The target is a FeS assembly SUF system protein: MDPAKVEEAVIEALKTVYDPEIPVNIYELGLIYGVEVSEDGRAEIRMTLTAPACPVAGALVEEVAEKSGRVEGVSTSHVELVWDPPWTPDNMTDAAKLELGML

Our starting design is a 64-residue minibinder: SRERRILEMIFFRLRVMVFRMLRRLREAGIISEEEARRMRRFLLRMLNRERRRMLRIIEERERR

Modelled complex:
Amino acid sequence: MDPAKVEEAVIEALKTVYDPEIPVNIYELGLIYGVEVSEDGRAEIRMTLTAPACPVAGALVEEVAEKSGRVEGVSTSHVELVWDPPWTPDNMTDAAKLELGML
Amino acid sequence: SRERRILEMIFFRLRVMVFRMLRRLREAGIISEEEARRMRRFLLRMLNRERRRMLRIIEERERR
């Protein structure tokens, strides 16, 4: 198992997870602050939200853990919700900004 | 700058309000999916024009 290849696959899985109100996947929104995969397949994902008082935060975190955990080579997946640095619109990729009419 | 960051967050939130409103109108059957996409494109374009205008004002003030 190659951790770097598994990490790439985890990132691709995260691109299938969408914000419940914003028509952009969470990776392009810049919500993923880190993805690390150990040699034994433990995935650690640090993510944030666009607003700190999101009532659906738990459901989104569960979806991230579920989809990343289904990636071949991932033995376990743990998602940490972090708030520093705070998310800003500058976190978004150019593709997300274009989709949202910001370019 | 602090003003720029505040403005960008305001316009981002206005976009979320547009998405929410159009979704609710579509789910209520008031507009079709195609009408929602057209209205979204139009409203986002209008928001971006105003955003650019406000950014220019901020940038001019920051040169002082």

The site is built mostly from target loops. One carries P20, E21, I22 and P23, another T50 and A51. Then come W87, P89 and M92, and a stretch running out of a helix from E99 to L103. So we have hydrophobic surface, some acidic side chains and exposed backbone.

The binder's first helix lays M9, F12, V16 and F19 on that surface, while R13, R15 and R20 make polar contacts. Its second helix adds R40, L44, N48 and R51.

Every structure and every change in binding here is a prediction, not a measurement. We compare each mutant with the parent, meaning the best design so far.

## Mutant 1: F19→Y

In summary, F19→Y is a predicted setback. In the first helix, F19 rests against the target's I22, P23 and L100. Tyrosine keeps P23 and L100 but loses I22. Elsewhere, the binder's R15 gives up some contacts, and its R40 loses a salt bridge to target E99. Perhaps the added hydroxyl sits poorly in this hydrophobic patch.

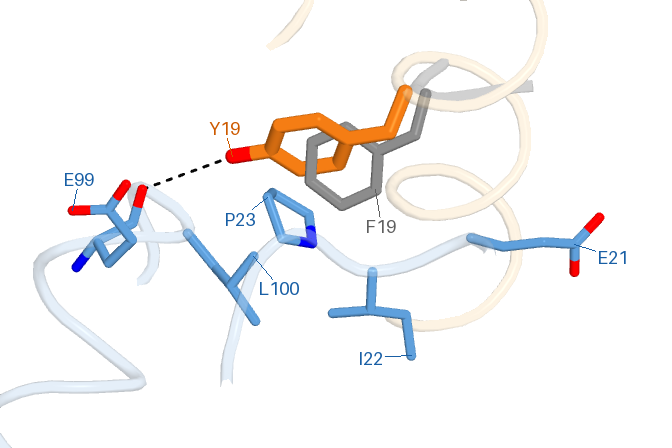
F19→Y, with the old side chain in gray, the new one in orange, and target residues including I22, P23 and L100 in blue. Each close-up shows one of several predicted models, with close polar atoms joined by dashes; the text goes by what most predictions agree on, which may be fewer bonds.

## Mutant 2: F12→E/R20→N

It would seem that F12→E/R20→N leaves predicted affinity far lower. In the parent, F12 nestles among the target's I22, T50, W87, P89 and M92, and R20 pairs with target E21. The mutant cannot be placed reliably. Putting a charge on hydrophobic surface and removing a salt bridge could each be costly.

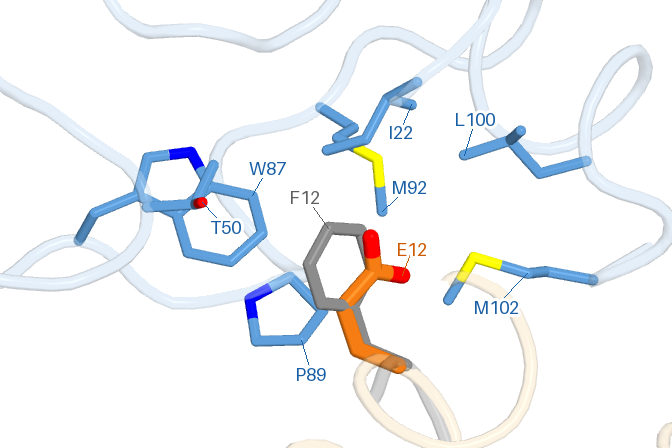
F12→E, laid onto the parent's pose, near target I22, W87, P89 and M92.

## Mutant 3: E8→I/R23→L

Computed against the parent, E8→I/R23→L is strongly negative for binding. Both positions lie at the interface's edge, where E8 grazes the target's P89 and M102, and R23 its P20 and E21. With hydrophobic replacements, no convincing complex emerges. Such light contacts don't explain so large a loss.

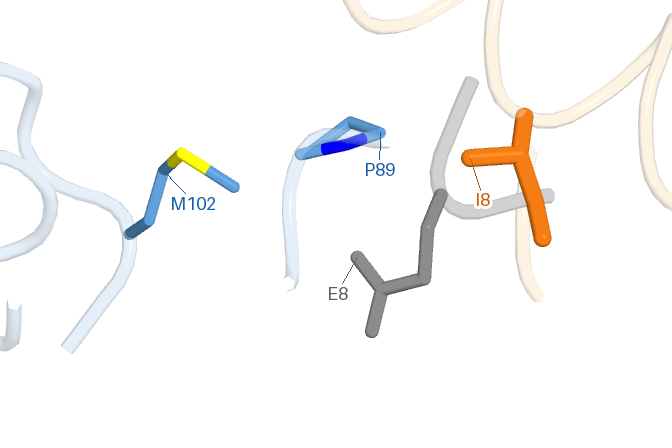
E8→I beside target P89 and M102.

## Mutant 4: R15→P/F42→Y

Per the model, R15→P/F42→Y probably lowers affinity sharply. R15 hydrogen-bonds to the backbone of target L100 and G101, while F42, in the second helix, has no lasting contact. The mutant's placement is uncertain. Proline tends to break a helix, making it the natural suspect, but the swaps aren't separated.

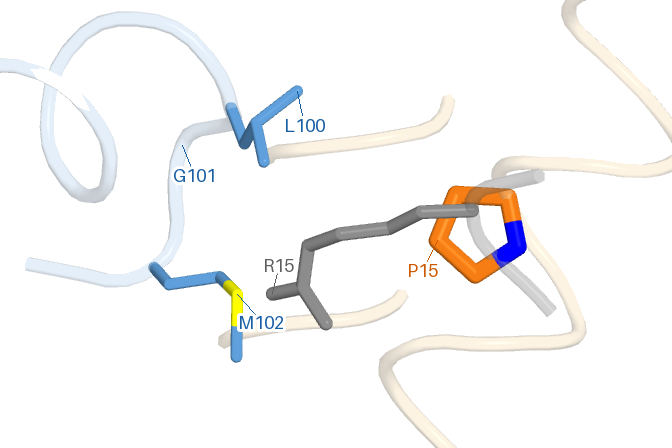
R15→P beside target L100, G101 and M102.

## Mutant 5: N48→I

With N48→I, the modelled association seems to deteriorate badly. From the second helix, N48 lies against the target's G101 and M102 and hydrogen-bonds to its L103 backbone. An isoleucine side chain cannot make that bond, and this swap alone leaves no well-defined complex. The exposed backbone probably needs a polar partner.

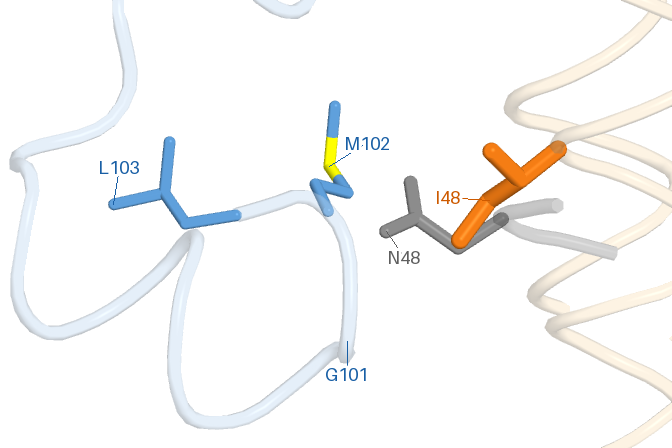
N48→I beside target G101, M102 and L103.

## Mutant 6: R13→E/R15→H

The thing to know about R13→E/R15→H is that it weakens the predicted interaction. Glutamate loses R13's hydrogen bond to the backbone of target T50. Histidine, shorter than arginine, still touches target M102 but no longer holds L100 or G101. The salt bridge from binder R40 to target E99 also goes. This mutant alone can't tell us which swap matters more.

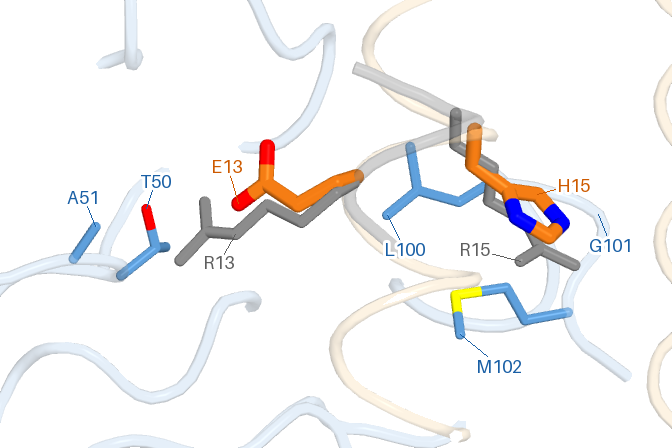
R13→E/R15→H with target T50, L100, G101 and M102.

## Mutant 7: E8→M/R20→H

The summary for E8→M/R20→H is a large computed setback. E8 only brushes the target, but R20 forms the salt bridge to target E21, which a shorter, mostly neutral histidine is unlikely to preserve. No dependable binding arrangement remains. The bridge is a plausible cause, though methionine may contribute.

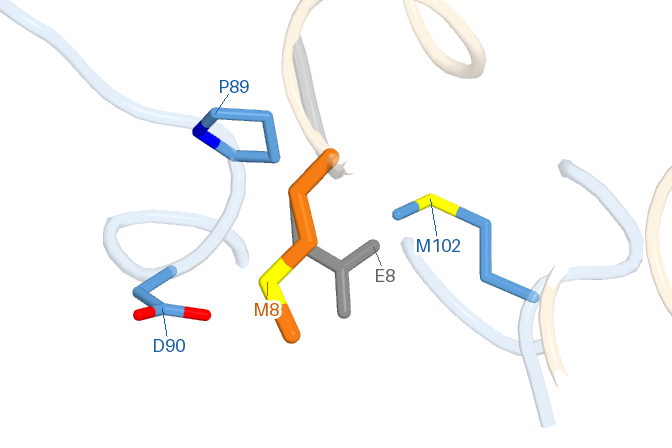
E8→M, laid onto the parent's pose, near target P89, D90 and M102.

## Mutant 8: R20→V/R40→G

It appears that R20→V/R40→G leaves expected affinity much lower. These swaps remove the arginines that pair with the target's E21 and E99, and glycine has no side chain to rest on target P23. The binder finds no clear seat. Lost charge pairing and a floppier second helix are both possible reasons.

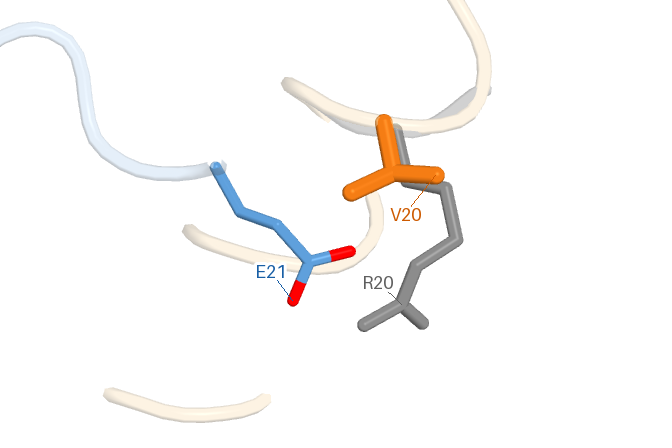
R20→V, laid onto the parent's pose, near target E21.

## Mutant 9: F19→W/R23→Y

Set against the parent, F19→W/R23→Y computes as very unfavorable for binding. F19 fits against the target's I22, P23 and L100, with binder R23 at the rim nearby. Both become bulky aromatics, and the mutant's contacts can't be trusted. Tryptophan may be too large here, but it isn't tested alone.

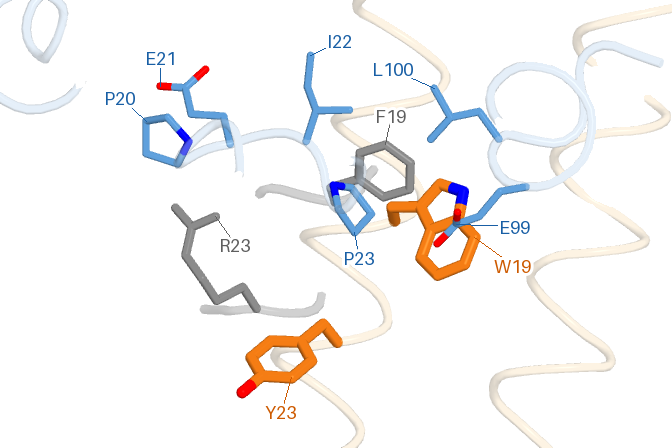
F19→W/R23→Y with target P20, E21, I22, P23 and L100.

## Mutant 10: R49→I

According to the model, R49→I probably does not alter affinity. This second-helix position makes no consistent contact with the target as either arginine or isoleucine. That likely explains why it tolerates a residue that its neighbor, position 48, does not. The starting design remains the parent.

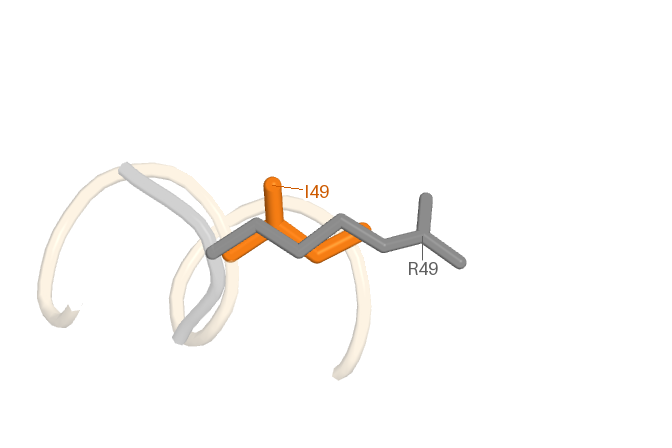
R49→I, with no target residue close enough to be drawn.

## Mutant 11: F12→I/R20→H

With F12→I/R20→H, the predicted association seems to fall off steeply. The binder gives up both the ring that spans the target's hydrophobic patch and the arginine that pairs with target E21. It no longer settles in a definite position, and either loss could be responsible.

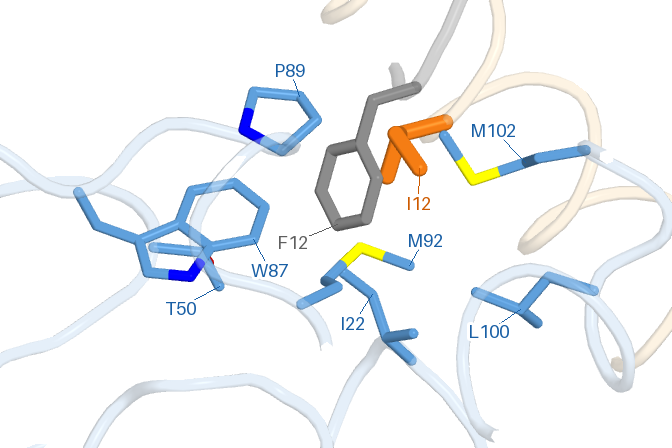
F12→I from the double mutant, with target I22, T50, W87, P89 and M92.

## Mutant 12: F12→I

What to know about F12→I alone is that it greatly weakens the modelled interaction. Even with R20 intact, there is no reliable complex. Isoleucine is hydrophobic but shorter and branched, so in this parent it may fail to cover the surface that the ring spans, from target I22 to M92.

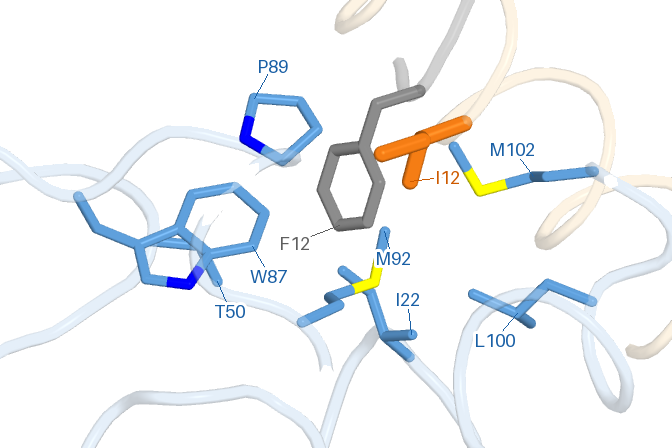
F12→I alone, with target I22, T50, W87, P89 and M92.

## Mutant 13: F12→Y/R15→A

In short, F12→Y/R15→A is a predicted improvement. Tyrosine keeps the target's T50, W87, P89 and M92, and trades I22 for L100. Alanine drops all of R15's contacts. Elsewhere, binder R51 now leans on target M102, while binder V16 leaves target I22 and binder R40 loses its salt bridge.

That mixed ledger doesn't obviously explain the gain, and this comparison can't credit either swap separately. Both are carried forward in the new parent.

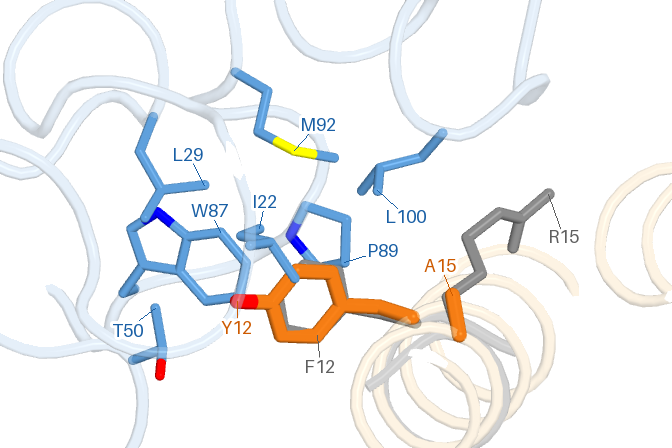
F12→Y/R15→A with target T50, W87, P89, M92 and L100.

## Mutant 14: Y12→I

It would seem that Y12→I leaves predicted affinity higher. Isoleucine touches only the target's W87 and P89, but other binder residues engage. F11 meets target M102, V16 regains target I22, and R52 hydrogen-bonds to the backbone of target G101. This becomes the parent.

Now recall mutant 12, which has the same isoleucine and fares far worse. The two sequences differ only at position 15, so alongside I12, alanine in place of arginine makes the difference. Perhaps trimming both side chains, a helical turn apart, lets the binder settle in a way that the long arginine prevents.

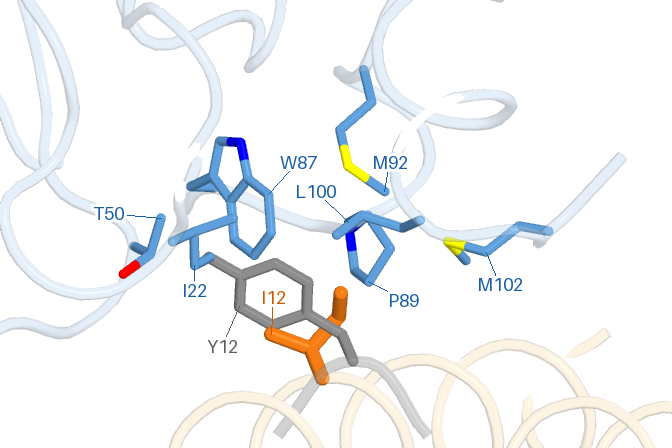
Y12→I with target I22, W87, P89 and M102.

## Mutant 15: R13→E

Computed against this new parent, R13→E is flat for binding. The hydrogen bond to the backbone of target T50 disappears and glutamate makes no replacement, so that bond looks dispensable here. This hints that R15→H was the costly swap in mutant 6, although that parent was different. We keep R13.

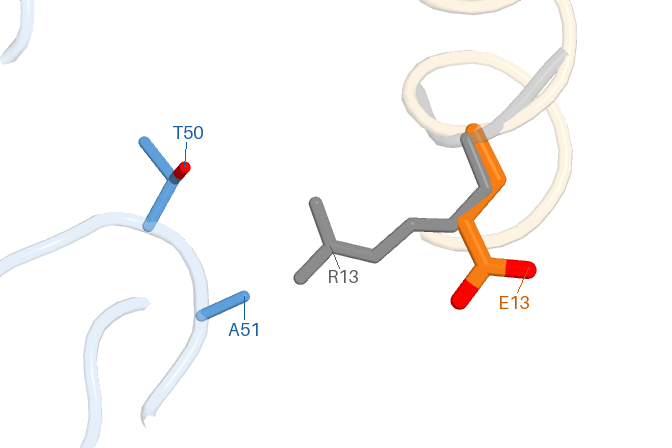
R13→E beside target T50 and A51.

## Mutant 16: F19→Y

Per the model, F19→Y probably lowers this parent's affinity a great deal. As in mutant 1, tyrosine holds the target's P23 and L100 but loses I22. A new contact between binder I12 and target M102 doesn't compensate. The hydroxyl seems unwelcome in both parents, though the contacts don't explain the larger penalty here.

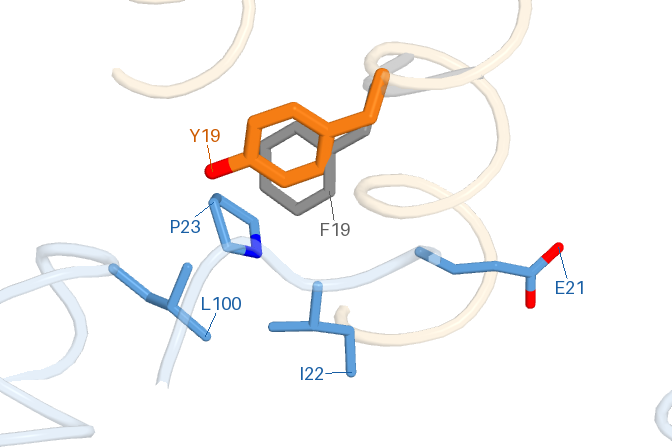
F19→Y with target E21, I22, P23 and L100.

## Mutant 17: R51→V

With R51→V, the computed association seems to deteriorate severely. From the second helix, R51 both lies against target M102 and hydrogen-bonds to its backbone. Valine has neither the reach nor a side-chain donor, which plausibly explains why the mutant has no clear bound position. The parent stays.

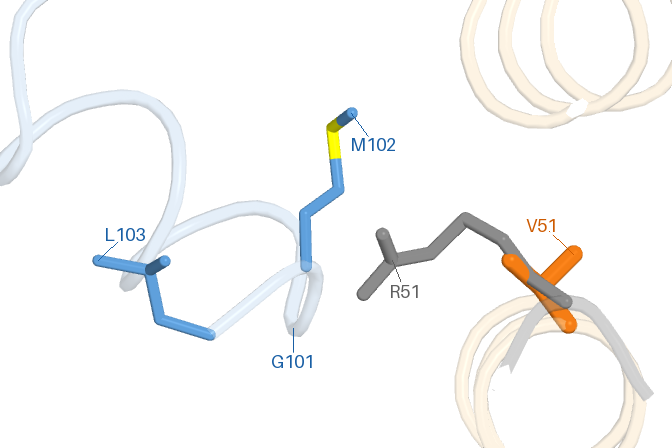
R51→V beside target G101, M102 and L103.

## What this target wants

The best design overall is mutant 14, which carries F12→I/R15→A relative to the start: SRERRILEMIFIRLAVMVFRMLRRLREAGIISEEEARRMRRFLLRMLNRERRRMLRIIEERERR

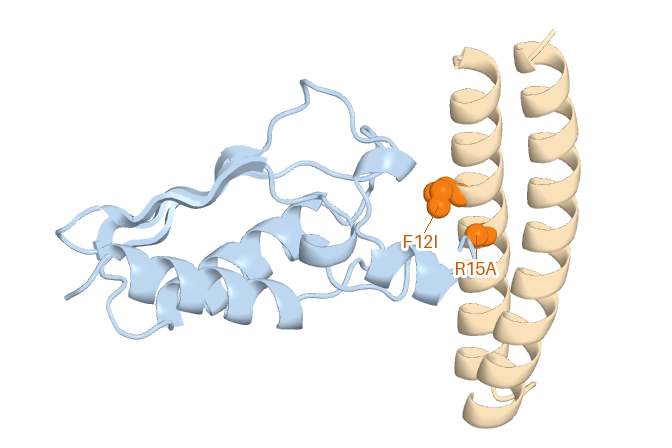
The whole final complex, with the target in pale blue, the binder in pale orange, and the F12→I/R15→A side chains as orange spheres.

This design is predicted to bind far better than the start, and its interface is modelled with confidence.

The predictions favor a hydrophobic face on the binder's first helix. M9 and I12 meet target W87, F11 meets target M102, and V16 and F19 cover target I22. Position 19 does best as phenylalanine, with tyrosine losing in both parents. Positions 12 and 15 should be chosen together: isoleucine with alanine is the best pairing tried, while isoleucine with arginine fares very poorly.

On the second helix, the predictions favor side chains that donate hydrogen bonds to the target's backbone from L100 to M102. The binder's N48, R51 and R52 do this, and branched hydrophobic swaps at 48 or 51 are each very costly. Binder R4 and R20 add salt bridges to target D90 and E21. Keeping R20 looks prudent, although it is never changed alone.

Binder positions 13 and 49 appear more forgiving. On the weaker evidence of paired swaps, the predictions argue against a charge at 12, proline at 15, tryptophan at 19, and hydrophobic replacements for E8, which ends up resting on target P89.